The target is a bacterial histidine phosphotransferase, a type of protein that relays phosphoryl groups in signalling pathways. The binding site is a mostly helical surface with both nonpolar and charged side chains, and the design is a 70-residue minibinder that meets it with two helices. The structures and binding effects described here, however plausible, are computed predictions and have not been measured.

Target sequence: MADLDWNKEFALEQADDDAALLGELLDIFKDSMISDLAAMKTGMDAGNAAQACEAAHSVKGAALSLGIVGISDVALAIEKDCRAGSLEICKKKYPLLLELQEELKKL

Starting binder sequence: EAEDDDDEKERLAIMLKEAAIFYFKFFYYISYYDDDGDDDDDDEDKEELFRYALPALKRKIRELRRLLDQ

The predicted pose of the binder on its target:
Amino acid sequence: MADLDWNKEFALEQADDDAALLGELLDIFKDSMISDLAAMKTGMDAGNAAQACEAAHSVKGAALSLGIVGISDVALAIEKDCRAGSLEICKKKYPLLLELQEELKKL
Amino acid sequence: EAEDDDDEKERLAIMLKEAAIFYFKFFYYISYYDDDGDDDDDDEDKEELFRYALPALKRKIRELRRLLDQ
Repeated sequence: MADLDWNKEFALEQADDDAALLGELLDIFKDSMISDLAAMKTGMDAGNAAQACEAAHSVKGAALSLGIVGISDVALAIEKDCRAGSLEICKKKYPLLLELQEELKKL
Repeated sequence: EAEDDDDEKERLAIMLKEAAIFYFKFFYYISYYDDDGDDDDDDEDKEELFRYALPALKRKIRELRRLLDQ
């Protein structure tokens, strides 16, 4: 089972202890992650490391804003590898990102 | 009319999504600059973003959500 490793205390603090605001940001992250993972898949299938890197960076930014360390750590690893021109980590970790996405939907 | 209400809710939802994506891009911007490490000129811009723009963005997101919940 993939672990979000969610720092909820950080997430609430960033949202001014406003659970409704946090919930809205989480819902929008769920939607943006769908788009980013589709773009990442397209880049990976096309051998386009730059496209996968941009998608990974976008996922990382959203996960960081919400304190979801399990997603931001994976996205960072993919981004670093793609920035070096490699898709090896992206191909290896993409199934884990899909599992983490399923855990995110439960929030 | 009911169709006008649906159009209003759709527009509010788009505005809310845009505001939240803008909020995420703020953290994307910060994450990008942390990799550089050396450029002190951008610290004042980051402080202004934290102090003034981010709270305004949070207030806008709250307002949009409130309107949608009606």

At the start, the binder's first helix runs along target E24, L25, I28 and F29 and continues past target H57, K60 and S65. Its second helix lies against target L21 and the acidic loop carrying D16 and D18. Each variant is built on the best design so far, called the current lead, and compared with it.

K17Y replaces a first-helix lysine that only grazes target I28. Adding it to the binder should make binding no different. The tyrosine does rest against I28, but this contact apparently adds little, and the edit is dropped.

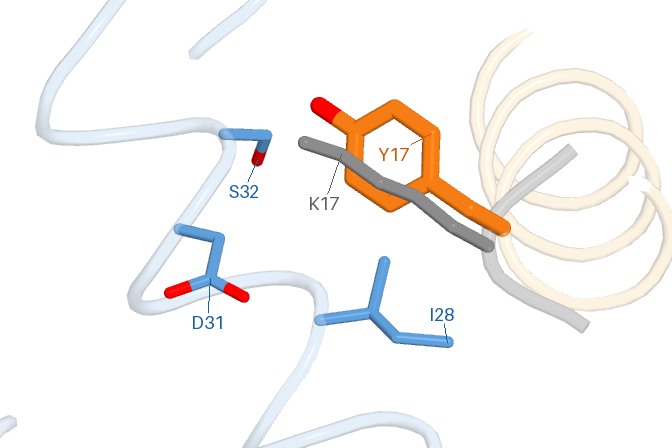
K17Y near target I28, D31 and S32, with the old side chain in gray, the new one in orange and target residues in blue. The close-ups each come from a single predicted structure, whose polar contacts are dashed; the description keeps to bonds found in a majority of the models.

F27S removes a first-helix ring that lies against target S65. Taken on its own, it appears to disfavor predicted binding. The variant has no reliable pose and is set aside; serine is probably too small or too polar to stand in for the ring.

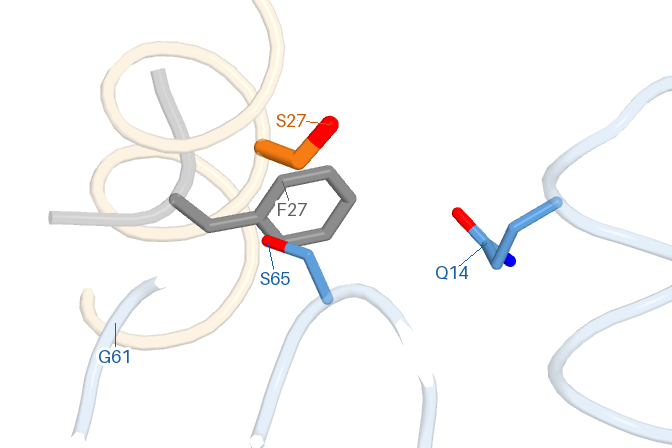
F27S with target Q14, G61 and S65.

Y28S shortens the next residue, a tyrosine that hydrogen-bonds to target E54 and leans on target H57. For this variant, the predicted affinity improves, and it becomes the current lead. The serine hydrogen-bonds to the backbone of H57, while binder F27 gains contact with target L64. A smaller side chain may let the helix sit closer to the target.

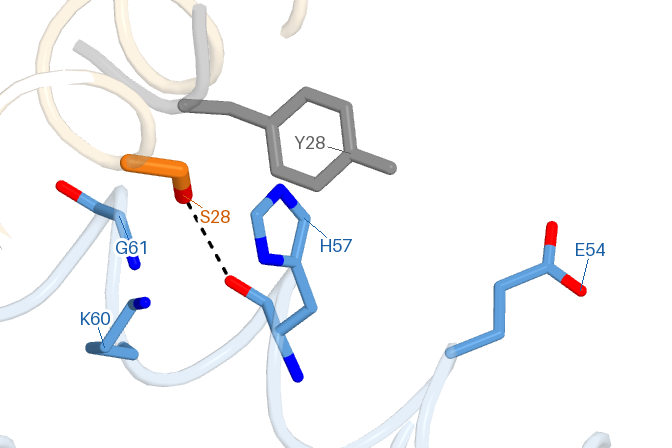
Y28S with target E54, H57, K60 and G61.

D36N/I61D changes a first-helix aspartate with no persistent contact and a second-helix isoleucine that touches target L21. The variant looks like a far worse binder than the current lead in the prediction, and is discarded. No dependable pose emerges. Placing a charge against a leucine is a plausible cause, though the two edits are not separated.

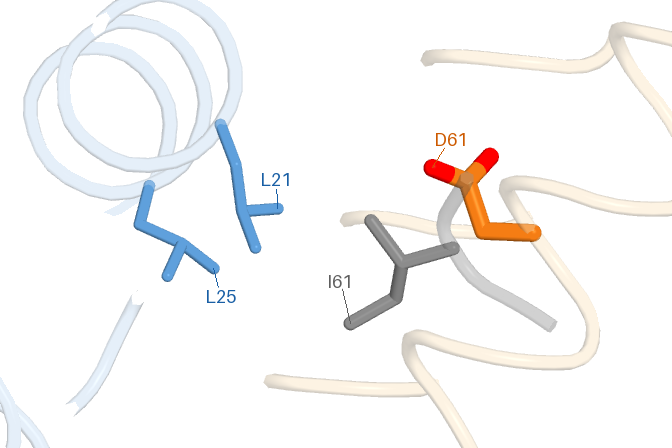
I61D laid onto the earlier design's pose, with target L21 and L25.

S28T/Y33Q alters the serine bonded to the backbone of target H57 and a tyrosine with no lasting contact. Adding the pair should leave binding about the same, so the current lead stays. The threonine touches target G61 and bonds to its backbone, binder Y32 reaches target L64, and the glutamine remains unengaged. One backbone bond seems to substitute for another.

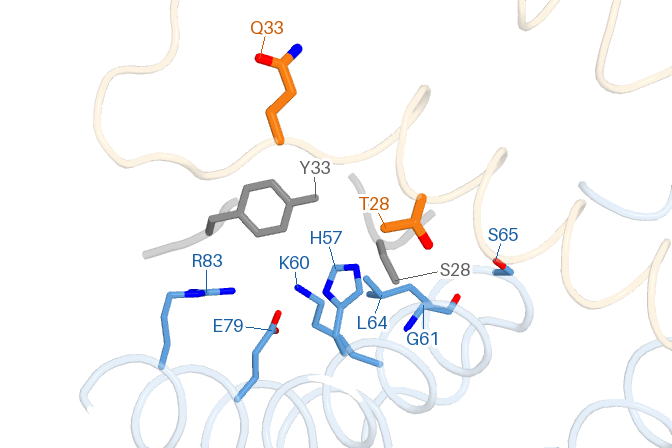
S28T/Y33Q with target residues including H57, K60, G61 and L64.

D36L/R62H replaces the still unengaged D36 and a second-helix arginine that forms salt bridges with target D16 and D18 and bonds to the backbone of target A15. Together, the edits appear to disfavor predicted binding and are not kept. The histidine only rests on target D18 and L21, the leucine finds no partner, and binder Y23 loses target L25. The missing charge pairing is a likely, though not isolated, cause.

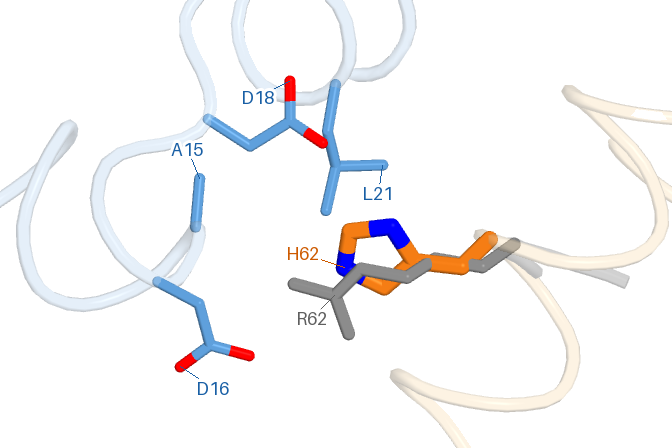
R62H with target A15, D16, D18 and L21.

Y32N replaces a first-helix tyrosine that just brushes target K60. The computed affinity holds steady, and the current lead is unchanged. The asparagine makes no stable contact, so neither side chain seems to contribute much in this setting.

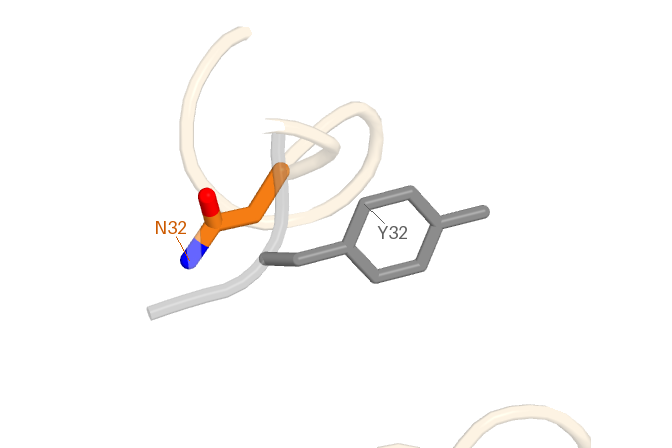
Y32N with the old binder laid onto the new pose and no target residue close enough to be drawn.

A20E/Y32N/D35F combines that edit with changes to an alanine touching target I28 and an aspartate with no regular partner, both in the first helix. This variant is predicted to be a far better binder and becomes the current lead. The pose shifts. Binder F35 lies on target L64 and L76, while binder N32 hydrogen-bonds to the side chain and backbone of target H57 and touches target G61. Binder E20 sits against target E24 despite their like charges.

Elsewhere, binder K17 gains a salt bridge to target E24, binder I21 meets target I28, and binder F24 trades target L25 for target S32. Binder F27 and R65 lose target L64 and A20, respectively. Covering two leucines with a ring is an attractive explanation, but no single edit can be credited; Y32N, neutral alone, evidently depends on its companions for its new contacts.

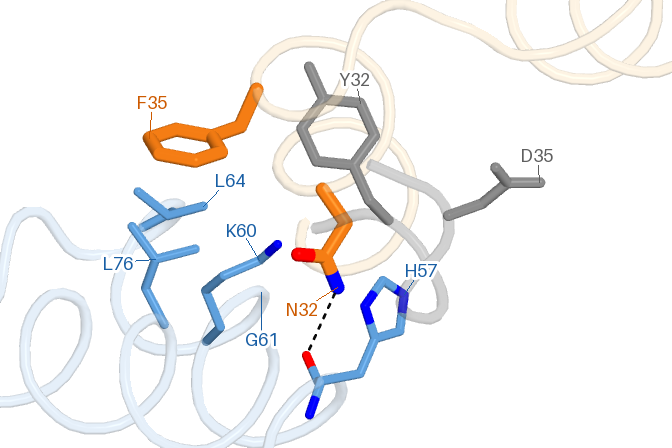
Y32N and D35F with target H57, K60, G61, L64 and L76, the old binder laid onto the new pose.

N32V/I61M changes the asparagine bonded to target H57 and the isoleucine on target L21. Adding these edits should make binding much weaker, and they are dropped. Methionine still touches L21, and valine fits against target H57, K60 and G61, but its side chain cannot hydrogen-bond. That loss probably matters, although the methionine may share the cost.

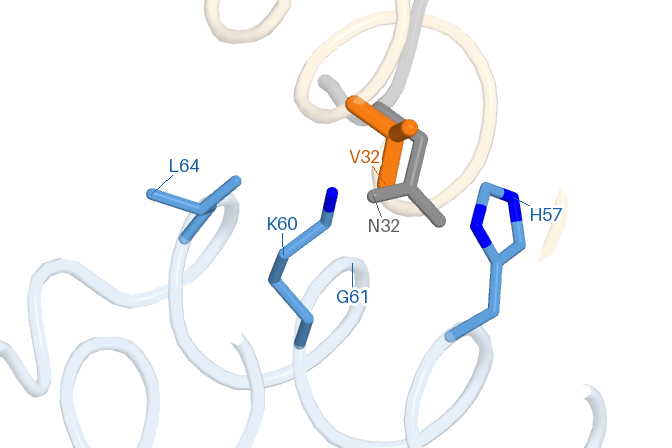
N32V with target H57, K60, G61 and L64.

Y23H/F35W swaps the first-helix rings resting on target L25 and on target L64 and L76, respectively. As a pair, they appear to disfavor predicted binding and are not retained. Histidine keeps L25, but tryptophan makes no consistent contact, and binder D36 loses a salt bridge it has in the current lead with target K60. The larger ring may not fit the leucine patch.

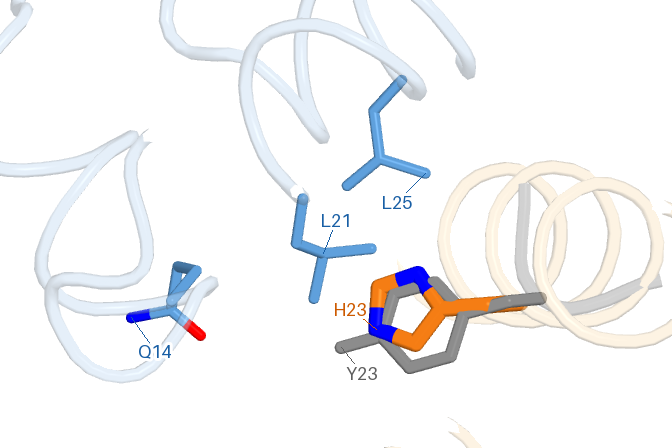
Y23H with target Q14, L21 and L25.

F27L/S31A changes a phenylalanine now touching target Q14 and S65 and a first-helix serine against target L64 and S65. The predicted affinity improves, making this the current lead. Leucine keeps only Q14, and alanine keeps both of the serine's partners, so the contacts do not explain the gain. Alanine's helix preference and nonpolar character may help, while leucine retains hydrophobic bulk that F27S lacked.

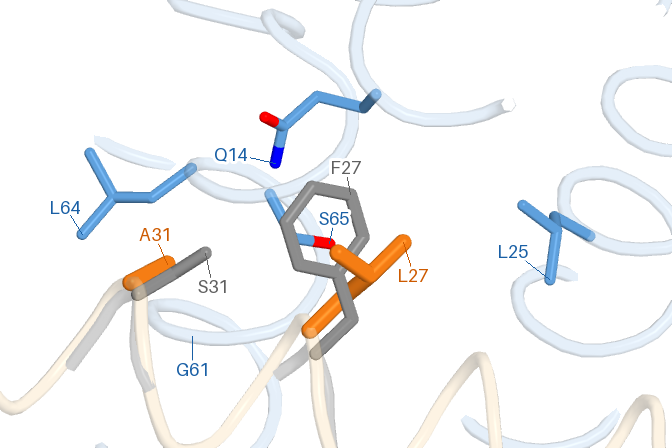
F27L/S31A with target Q14, L25, G61, L64 and S65.

D36M removes the aspartate that now pairs with target K60 while lying near the like-charged target E79. The variant is modelled as a worse binder than the current lead and is set aside. Methionine hardly reaches K60, and binder N32 loses contact with target G61. In this pose, the salt bridge seems to outweigh any repulsion.

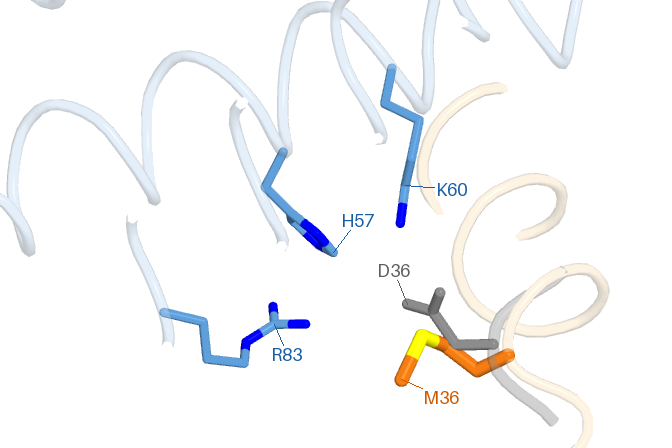
D36M with target H57, K60 and R83.

N32E puts a longer, charged side chain in place of the asparagine that bonds to target H57 and touches target G61. Adding it should make binding much weaker, so it is discarded. Glutamate gains a salt bridge to target K60 and a bond to the G61 backbone, but the hydrogen bonds to H57 vanish and binder S28 loses G61. As with valine, the result suggests that other contacts cannot replace the H57 bonds.

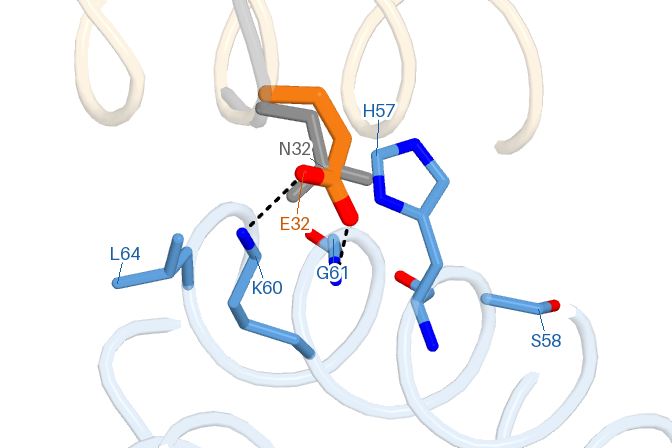
N32E with target H57, S58, K60, G61 and L64.

F35Y adds a hydroxyl to the ring on target L64 and L76. Taken on its own, it is predicted to be binding-neutral and is not adopted. Tyrosine keeps both leucines, although binder S28 loses target G61. The shared six-membered ring is probably what counts.

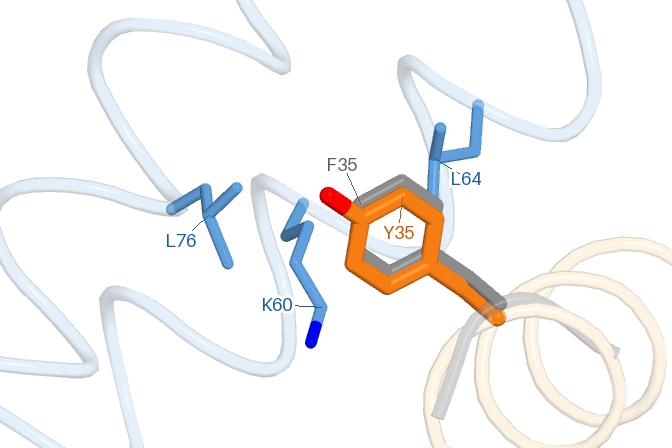
F35Y with target K60, L64 and L76.

K17H replaces the lysine now paired with target E24. The computed affinity holds steady, and the current lead stands. Histidine loses the salt bridge and only skims target I28. Together with K17Y, this suggests a tolerant position.

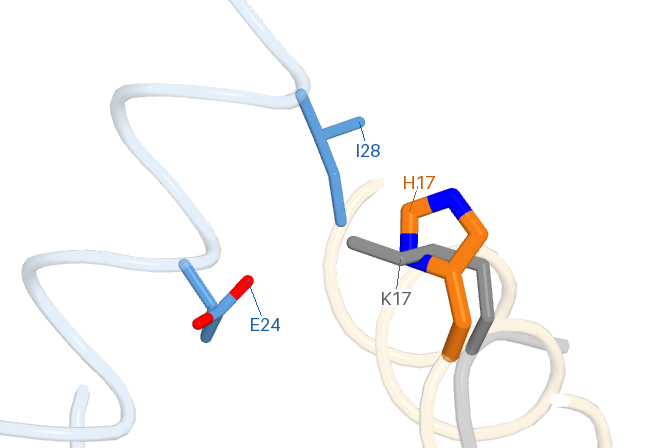
K17H with target E24 and I28.

K58H changes a second-helix lysine that now merely rests against target D16. The variant is predicted to bind better and becomes the current lead. Histidine hydrogen-bonds to target D16 and D18 and lies against both and target L21, while binder S28 and N32 lose target G61. The compact polar ring likely fits this loop better than a flexible lysine.

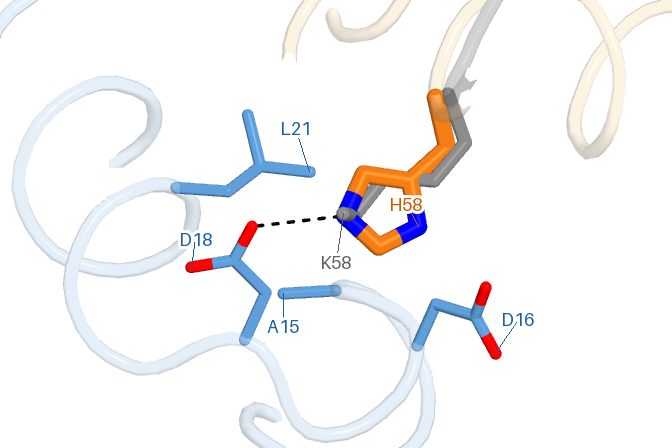
K58H with target A15, D16, D18 and L21.

The best design overall carries A20E/F27L/Y28S/S31A/Y32N/D35F/K58H. It is predicted to bind far better than the starting design, with a confidently modelled interface.

Final binder sequence: EAEDDDDEKERLAIMLKEAEIFYFKFLSYIANYDFDGDDDDDDEDKEELFRYALPALHRKIRELRRLLDQ

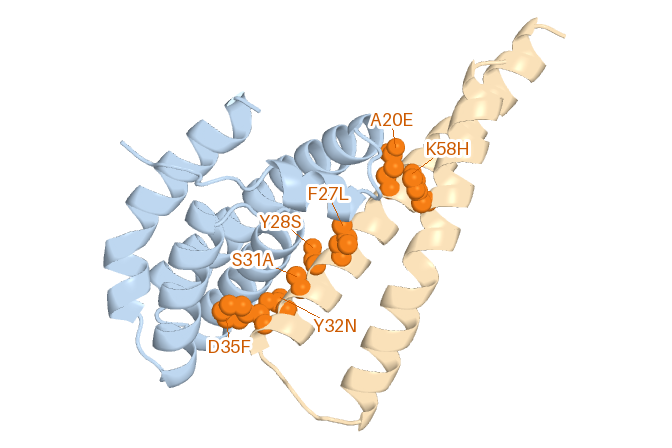
The final complex, with the target in pale blue, the binder in pale orange and side chains that differ from the start as orange spheres.

The predictions favor a first helix with hydrophobic side chains on the target's nonpolar surface: binder Y23 at target L21 and L25, binder F24 at target I28, F29 and A62, and phenylalanine or tyrosine at binder position 35 over target L64 and L76. Between these, they favor a small residue at binder position 28 and, tested only together, leucine at 27 with alanine at 31. In the final pose, the preferred polar partners are binder N32 for target H57, binder D36 for target K60, and binder H58 for target D16 and D18, with binder R65 also pairing with D18. Binder position 17 tolerates several side chains.

The predictions disfavor serine at binder position 27, glutamate at 32 and methionine at 36. On the less certain evidence of paired edits, they also argue against valine at binder position 32, tryptophan at 35, and replacing binder I61 or R62.